A helix bearing leucine and tyrosine among charged side chains, bordered by acidic residues and exposed loop backbone, asks a binder to cover nonpolar surface while satisfying the polar groups around it. Such a site, on a GAF domain-containing protein from Nocardiaceae, was examined with a ranked series of nanobody variants. All structures and outcomes described here were predicted by a model, and none was measured.

Target sequence: MPDVYRAPMPNGVERALTYGLCGMSANDERSLRRIERFEQVADGSFVWTRTEHGEYFLGRISGPLREDHSADAVASNMIFVRDCEWIGEPVPEHEVPAATLRTFARGGRNFQQTHDPQVGAESATVWRARGR

Starting nanobody: AVQLQASGGGFVQPGGSLRLSCAASGFTQRYSAWNWFRQAPGKEREFVSEIFSTSGSTYYADSVKGRFTISRDNSKNTVYLQMNSLRAEDTATYYCAKIFLDIEAGKHEEYWGQGTQVTVSS

Folding the sequences together gives this model.
């Protein structure tokens, strides 16, 4: 079962959904280790994000890490990016895995793995329900 | 199919102003961005400006900051570029582009207009 991540992408969700990306920025030494882990995320891993309006999107990360240092990428905190195939419509909250909801309810700004034993199967169910 | 039509180019003296517009037809988008690019003969295409449809967030190339203003009208599916204080180096063909998730095709798409010529000369 694919691993599942959450990506808050502060200021970056609109760019992510528009361009088919998942990403982050780095400001310190702890961020560099996080970037290394992001680079090593297996192709096809699930990722959840939430818009500033509380809408949840499910995607699948693929391809290599790359860097984008353009002014708009920097301003949106989307410097270190991988391709991400997002479901084109928001997922209703009642279909979002409970573990995913809890990770977003706690807040936080970081890309993180969700370690719940059910979240992989639940994410796969959502993905398959949209013809994927 | 998606079609973009850019207009508003022309000949202007240095220091003058022009307003470009670009209208799109044949698609619906939730998350999209408008871009303006330009290309002078013999040069590579360069980014000019970007606006996101939902948020209205804008970005500009350094060479045009303070002189150009991008805006959009979602109800008309149109983007605008107000170009003030024009200089000879702004002479180029200006292209609009729209980037969006095509929900029916299930993939991200990039569509380009034909371009409109801007010539700044004394």
């Amino acid at each position: 079962m694919p691993d599942v991540y959450r990506a808050p992408m502060p200021n970056g969700v609109e760019r992510a959904l528009t361009y088919g990306l998942c990403g982050m920025s780095a400001n310190d030494e702890r961020s560099l280790r996080r970037i290394e882990r992001f680079e090593q995320v297996a192709d096809g891993s699930f990722v959840w994000t939430r818009t500033e309006h509380g809408e949840y999107f499910l995607g699948r990360i693929s391809g290599p890490l790359r860097e984008d240092h353009s002014a708009d990428a920097v301003a949106s905190n989307m410097i270190f990016v991988r391709d991400c195939e997002w479901i084109g419509e928001p997922v209703p909250e009642h279909e979002v895995p409970a573990a995913t909801l809890r990770t977003f309810a706690r807040g936080g700004r970081n890309f993180q793995q969700t370690h719940d034993p059910q979240v992989g199967a639940e994410s796969a169910t959502v993905w398959r329900a949209r013809g994927r | 199919a998606v079609q973009l039509q850019a207009s508003g180019g022309g000949f202007v003296q240095p220091g003058g102003s022009l307003r470009l517009s670009c209208a799109a037809s044949g698609f619906t988008q939730r998350y999209s961005a408008w871009n303006w690019f330009r290309q002078a003969p013999g040069k590579e295409r360069e980014f000019v400006s970007e606006i996101f449809s939902t948020s209205g967030s804008t970005y500009y190339a350094d060479s045009v900051k303070g002189r150009f203003t991008i805006s959009r009208d979602n109800s008309k599916n149109t983007v605008y570029l107000q170009m003030n204080s024009l200089r000879a180096e702004d002479t180029a063909t200006y292209y609009c582009a729209k980037i969006f998730l095509d929900i029916e095709a299930g993939k991200h798409e990039e569509y380009w207009g034909q371009g409109t010529q801007v010539t700044v000369s004394s």

Residues were numbered sequentially along each chain, without an antibody numbering scheme. In the starting model, all three binding loops (CDRs) met the target helix around Glu14 to Tyr19. Each candidate was built on and compared with the template, meaning the best design so far.

The binder bearing p.Ile103Ser was predicted to outperform the starting template by a wide margin. In CDR3, isoleucine had only grazed target Gly88 and Glu89, whereas serine settled against both. A small polar group probably suited this acidic edge better, and the replacement was carried forward.

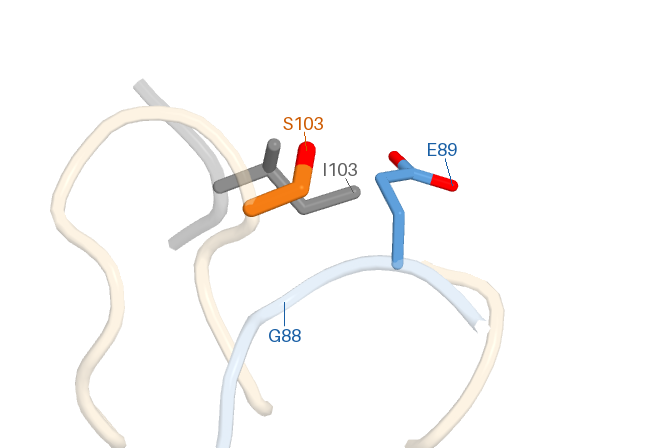
Binder p.Ile103Ser beside target Gly88 and Glu89, with the old side chain gray, the new one orange and target residues blue. Only one of the repeated predictions is pictured each time, with dashes for its possible hydrogen bonds; the text counts only contacts that most of the models share.

The p.Leu101Val variant was expected to bind less avidly than the template. The CDR3 leucine had rested on target Gly88, but valine, apparently too short, merely brushed target Leu17 to Gly20. The salt bridge from binder Glu50 to target Arg15 also disappeared.

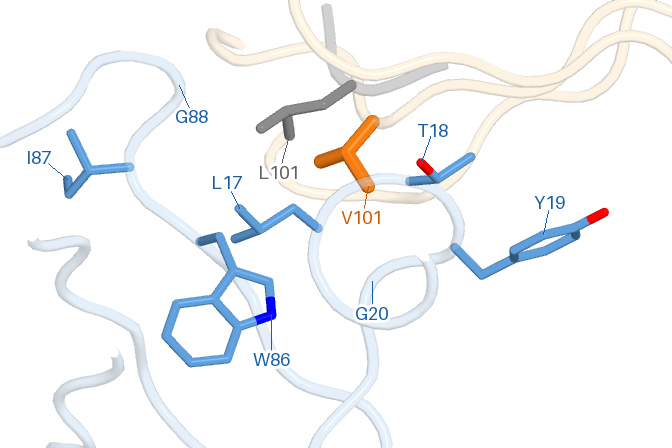
Binder p.Leu101Val with target Leu17 to Gly20 and Trp86 to Gly88.

With p.Glu50Arg and p.Leu101Asp, predicted association deteriorated sharply. The pair removed the CDR2 partner of target Arg15 and put a charge where leucine had met target Gly88. The candidate could not be placed reliably, leaving its contacts and each replacement's share unknown.

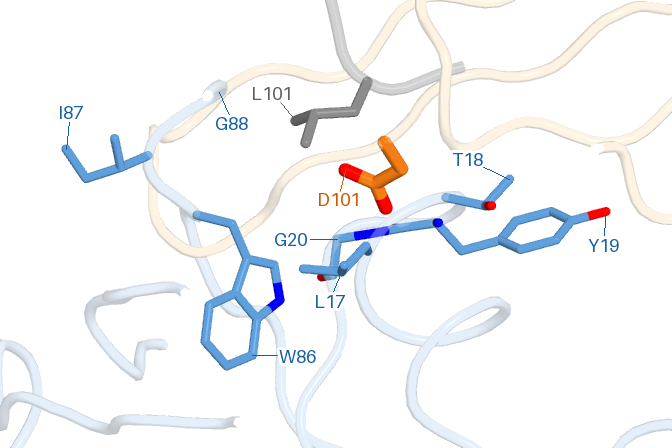
Binder p.Leu101Asp, laid onto the template's pose, near target Leu17 to Gly20 and Gly88.

The p.Leu101Thr variant was modelled as a weaker binder than the template. Threonine hydrogen-bonded to the backbone of target Leu17 and Thr18 but gave up the contact with Gly88. As with valine, a short branched residue seemed a poor substitute for leucine's reach.

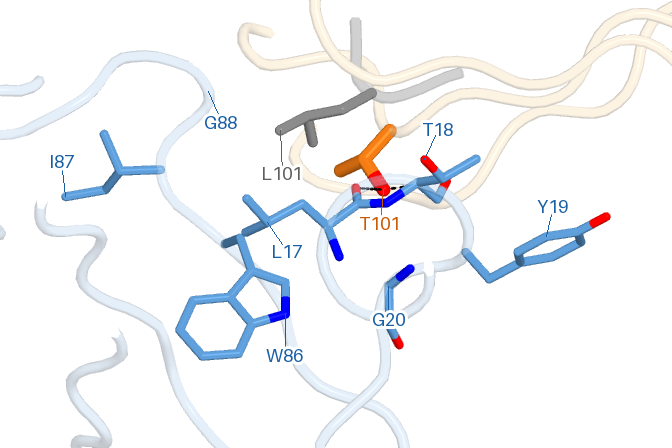
Binder p.Leu101Thr with target Leu17, Thr18 and Gly88.

For p.Asn35Ser, computed affinity fell far below that of the template. The CDR1 asparagine had hydrogen-bonded to target Tyr19, which serine scarcely reached. The shorter side chain probably held its polar group too far away.

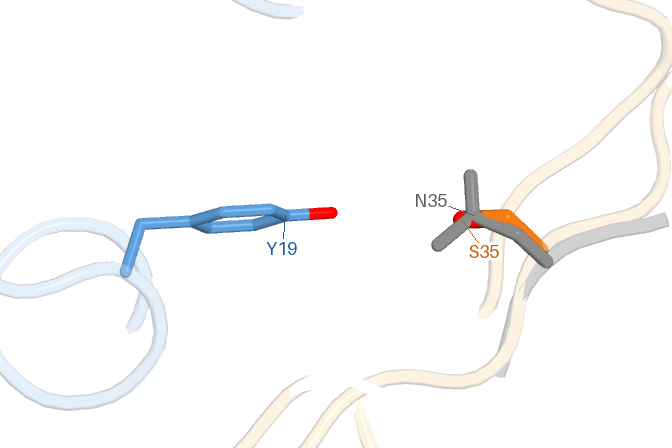
Binder p.Asn35Ser beside target Tyr19.

The predicted effect of p.Phe52Gln with p.Thr54Lys was a large reduction in target engagement. The CDR2 phenylalanine had covered target Glu14, Arg15, Thr18 and Tyr19; glutamine lay against Glu14 and hydrogen-bonded to Thr18. Lysine only skimmed target Glu14 and His53. Binder Leu101 gained contact with target Trp86, while binder Glu50 lost its salt bridge. Lost aromatic coverage was a plausible cause, though not isolated.

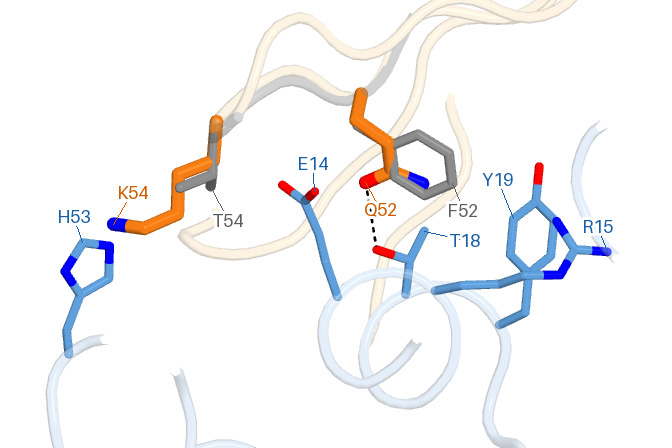
Binder p.Phe52Gln and p.Thr54Lys with target Glu14, Arg15, Thr18, Tyr19 and His53.

The binder bearing p.Ser32Thr was predicted to underperform the template. Both residues made only glancing contact from CDR1 with target Thr18, so the contacts did not explain the decline.

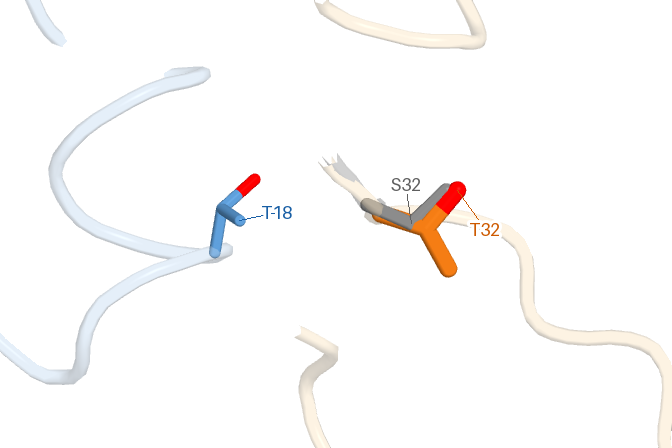
Binder p.Ser32Thr beside target Thr18.

The candidate combining p.Asn35His and p.Tyr59Phe was expected to bind far less avidly than the template. Histidine kept the hydrogen bond to target Tyr19 and added packing there, while phenylalanine in CDR2 stayed against target Asp72. Binder Glu50 lost its salt bridge, but the local contacts hardly accounted for so large a drop.

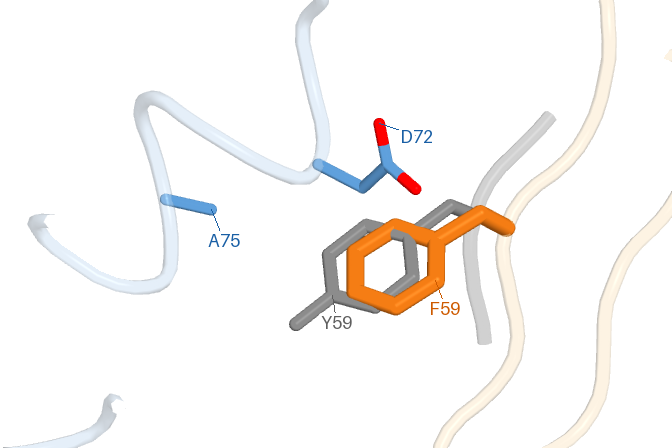
Binder p.Tyr59Phe beside target Asp72 and Ala75.

With p.Ala33Leu and p.Ala105Ser, modelled association worsened greatly. Binder Ala33 had lightly touched target Thr18 and Tyr19, and binder Ala105 had grazed target Arg132. No dependable pose emerged, so crowding of the helix by leucine remained a conjecture.

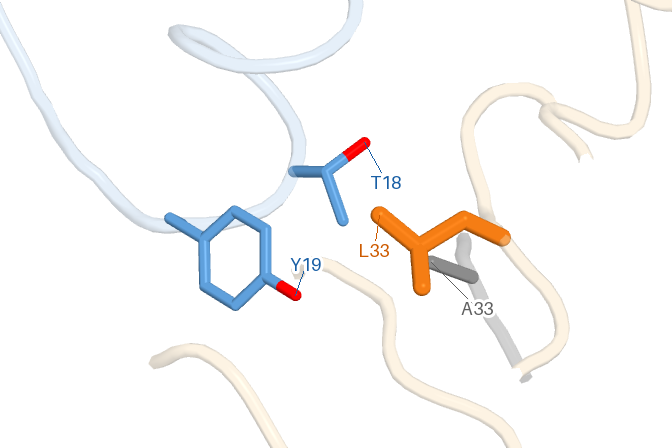
Binder p.Ala33Leu beside target Thr18 and Tyr19.

The variant with p.Glu50Arg and p.Ser53Gly was a weaker predicted binder than the template. Glutamate had paired with target Arg15 while lying near the like charge of Asp72. Arginine kept the hydrogen bond to target Tyr19 and paired with Asp72 but approached Arg15, apparently exchanging one repulsion for another. Glycine, like serine, hardly met target Glu14, although it may have loosened CDR2.

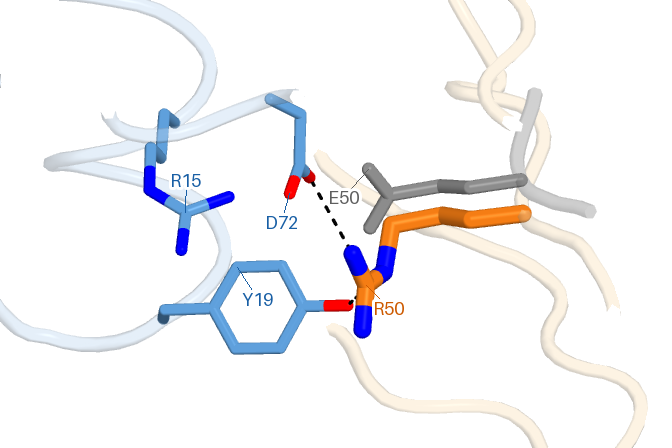
Binder p.Glu50Arg among target Arg15, Tyr19 and Asp72.

For p.Tyr31Asp with p.Ser32Gln, computed affinity decreased steeply. The CDR1 tyrosine had lain against target Leu17 and Phe57, while the serine was marginal to target Thr18. The new binding geometry was uncertain, but a carboxylate would plausibly suit that nonpolar patch poorly.

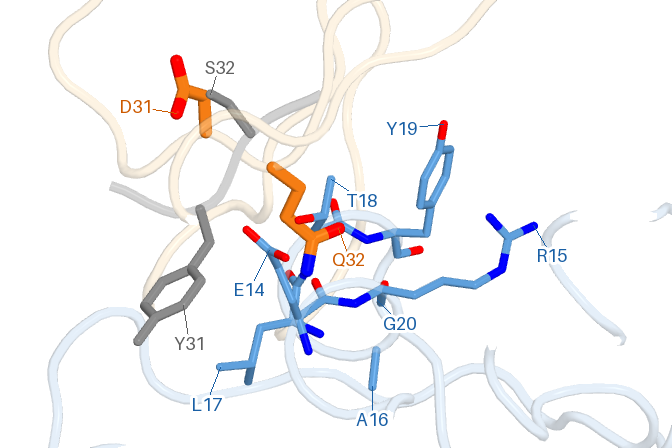
Binder p.Tyr31Asp and p.Ser32Gln, laid onto the template's pose, beside target Glu14 to Gly20.

The joint effect of p.Tyr31Leu and p.Thr54Ile was reduced engagement in the prediction. Leucine retained contact with target Leu17 and Phe57, and isoleucine made a backbone hydrogen bond with target Glu14, which threonine had only brushed. These contacts left the loss unexplained.

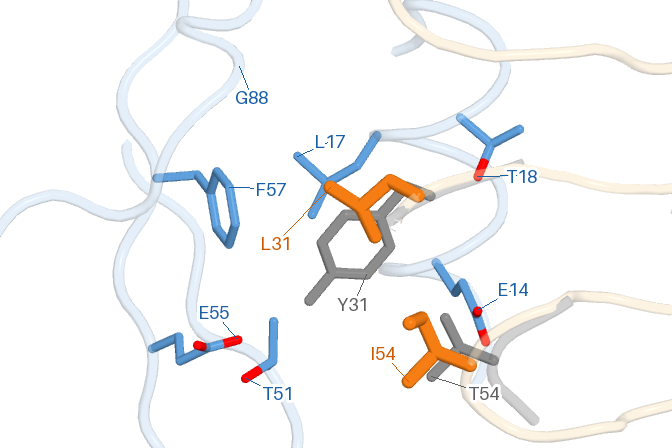
Binder p.Tyr31Leu and p.Thr54Ile with target Glu14, Leu17 and Phe57.

The binder bearing p.Phe100Gly was predicted to outperform the template, and took its place. Neither residue did more than graze target Thr18. Elsewhere, binder Arg30, Tyr59 and Leu101 gained contact with target Pro90, Ala71 and Phe57, respectively, while binder Glu50 lost its salt bridge and binder Ser103 its packing against target Gly88. Removing a bulky CDR3 ring may have let the interface resettle.

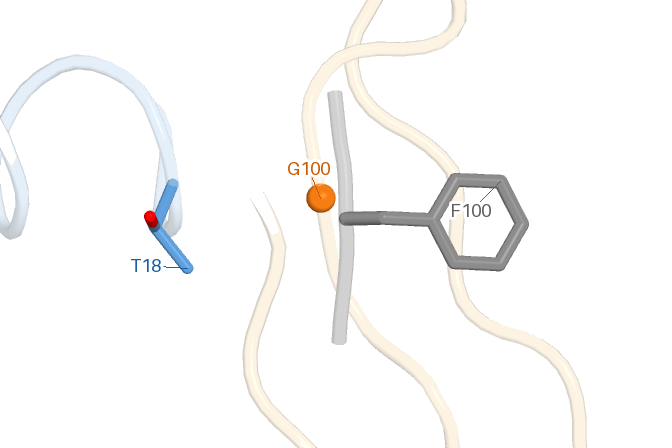
Binder p.Phe100Gly beside target Thr18.

The candidate with p.Leu101Arg and p.Asp102Arg was expected to bind more avidly, and became the template. Leucine had contacted target Phe57, Trp86 and Gly88. Binder Arg101 lay along target Leu17, Thr18 and Gly88 and hydrogen-bonded to the backbone of Leu17, Ile87 and Gly88. Binder Arg102 found no steady partner, where aspartate had skimmed target Gly88.

The pose also shifted. The binder's Glu50 salt bridge returned, and its Tyr31 and Ser32 engaged target Thr51 and Glu14, respectively, while its Arg30, Ala33 and Phe52 lost some packing. Arginine's reach and hydrogen-bond donors may have helped, as may added positive charge near an acidic surface, but the replacements were not tested separately.

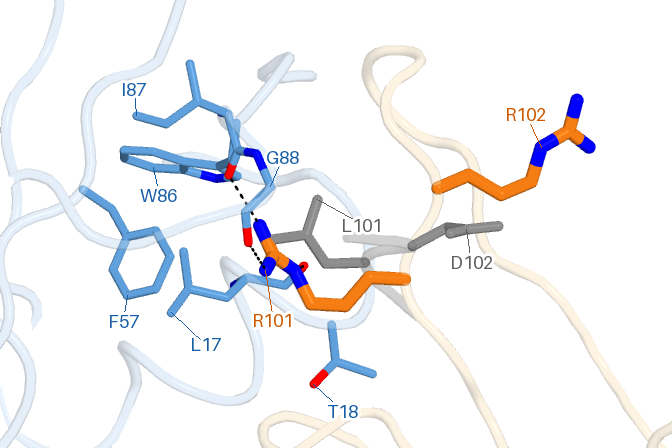
Binder p.Leu101Arg and p.Asp102Arg with target Leu17, Thr18, Phe57 and Trp86 to Gly88.

With p.His108Thr, predicted association deteriorated severely. Threonine preserved this CDR3 position's contact with target Tyr19 and added hydrogen bonds to the backbone of Tyr19 and Gly20. Binder Phe52 regained target Thr18, but binder Tyr31, Ser32 and Arg101 lost contacts with target Thr51, Glu14 and Thr18, respectively. Histidine may therefore have supported the wider arrangement.

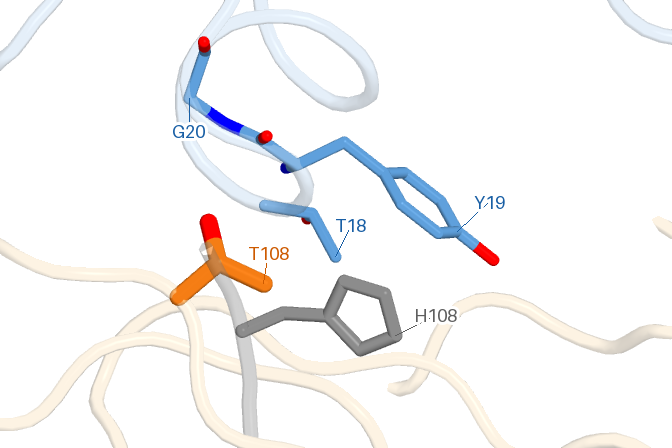
Binder p.His108Thr beside target Thr18, Tyr19 and Gly20.

The p.Phe52Ile variant was modelled as a much weaker binder than the template. Phenylalanine had spanned target Glu14, Arg15 and Tyr19, whereas the isoleucine candidate could not be positioned with confidence. Together with the glutamine candidate, this suggested that the flat ring mattered beyond its hydrophobicity.

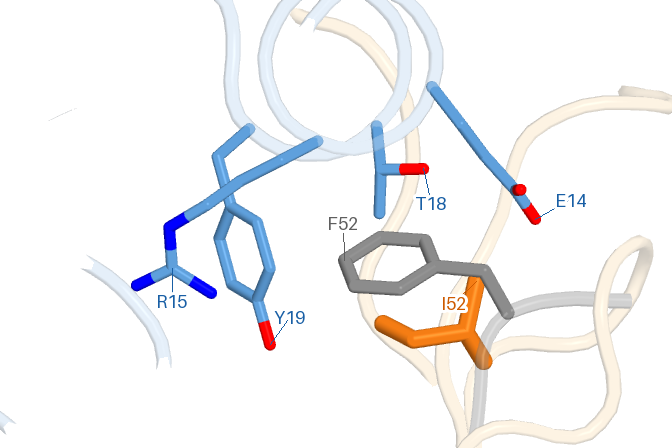
Binder p.Phe52Ile with target Glu14, Arg15, Thr18 and Tyr19.

For p.Ser55Pro, computed affinity dropped far below the template's. The CDR2 serine had held target Glu14 through backbone and side-chain hydrogen bonds, but proline simply rested against target Glu14 and His53. Despite new contacts elsewhere, binder Tyr31 and Ser32 also lost their hold on target Glu14. Proline has neither an amide hydrogen nor a hydroxyl, which probably left that carboxylate poorly satisfied.

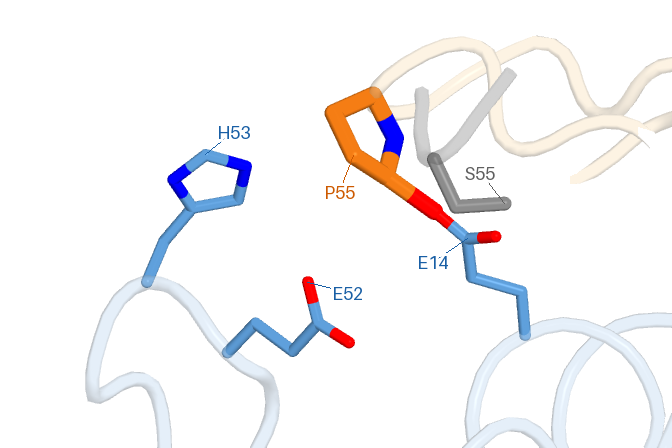
Binder p.Ser55Pro beside target Glu14, Glu52 and His53.

The predicted effect of p.Ser32Glu with p.Ser103Asn was greatly reduced engagement. Binder Ser32 had made a backbone hydrogen bond with target Glu14, and binder Ser103 had lightly touched target Glu85, Trp86 and Arg132. Repulsion between the new glutamate and target Glu14 was possible, but no trustworthy pose was available to support it.

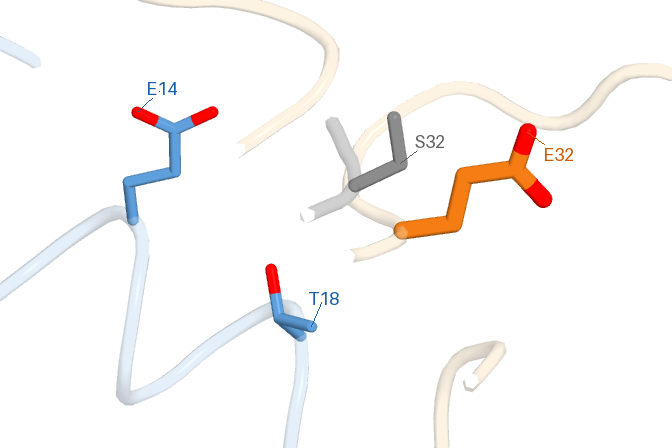
Binder p.Ser32Glu beside target Glu14 and Thr18.

The best design overall carried p.Phe100Gly, p.Leu101Arg, p.Asp102Arg and p.Ser103 from the p.Ile103Ser replacement. It ranked far above the start in predicted binding, and its interface was modelled with confidence.

Final nanobody: AVQLQASGGGFVQPGGSLRLSCAASGFTQRYSAWNWFRQAPGKEREFVSEIFSTSGSTYYADSVKGRFTISRDNSKNTVYLQMNSLRAEDTATYYCAKIGRRSEAGKHEEYWGQGTQVTVSS

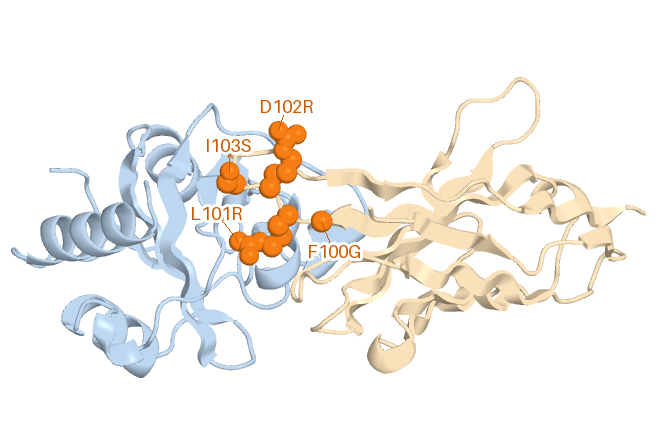
The final complex, with the target pale blue, the binder pale orange and side chains differing from the start as orange spheres.

The predictions favored a binder that covered the target helix with rings and supplied partners for its polar groups. The rings were binder Tyr31 against target Leu17 and Phe57, binder Phe52 across target Glu14, Arg15 and Tyr19, and binder His108 against target Tyr19. Binder Ser55 donated hydrogen bonds to target Glu14, and binder Glu50 engaged target Tyr19 and Arg15, although one candidate improved without that salt bridge. Asparagine was preferred at binder position 35, even though its hydrogen bond was absent from the final interface. In CDR3, the predictions favored glycine at 100, a small polar residue at 103, and a long side chain at 101, best as arginine reaching the target backbone and accompanied by Arg102.

They disfavored short side chains at binder position 101, proline at 55, and ring removal at 52 or 108. Ring removal at 31, arginine at 50 and larger residues at 32 or 33 also fared poorly, though mostly in paired replacements. Added hydrogen bonds alone did not ensure better predicted binding, particularly where existing packing was lost.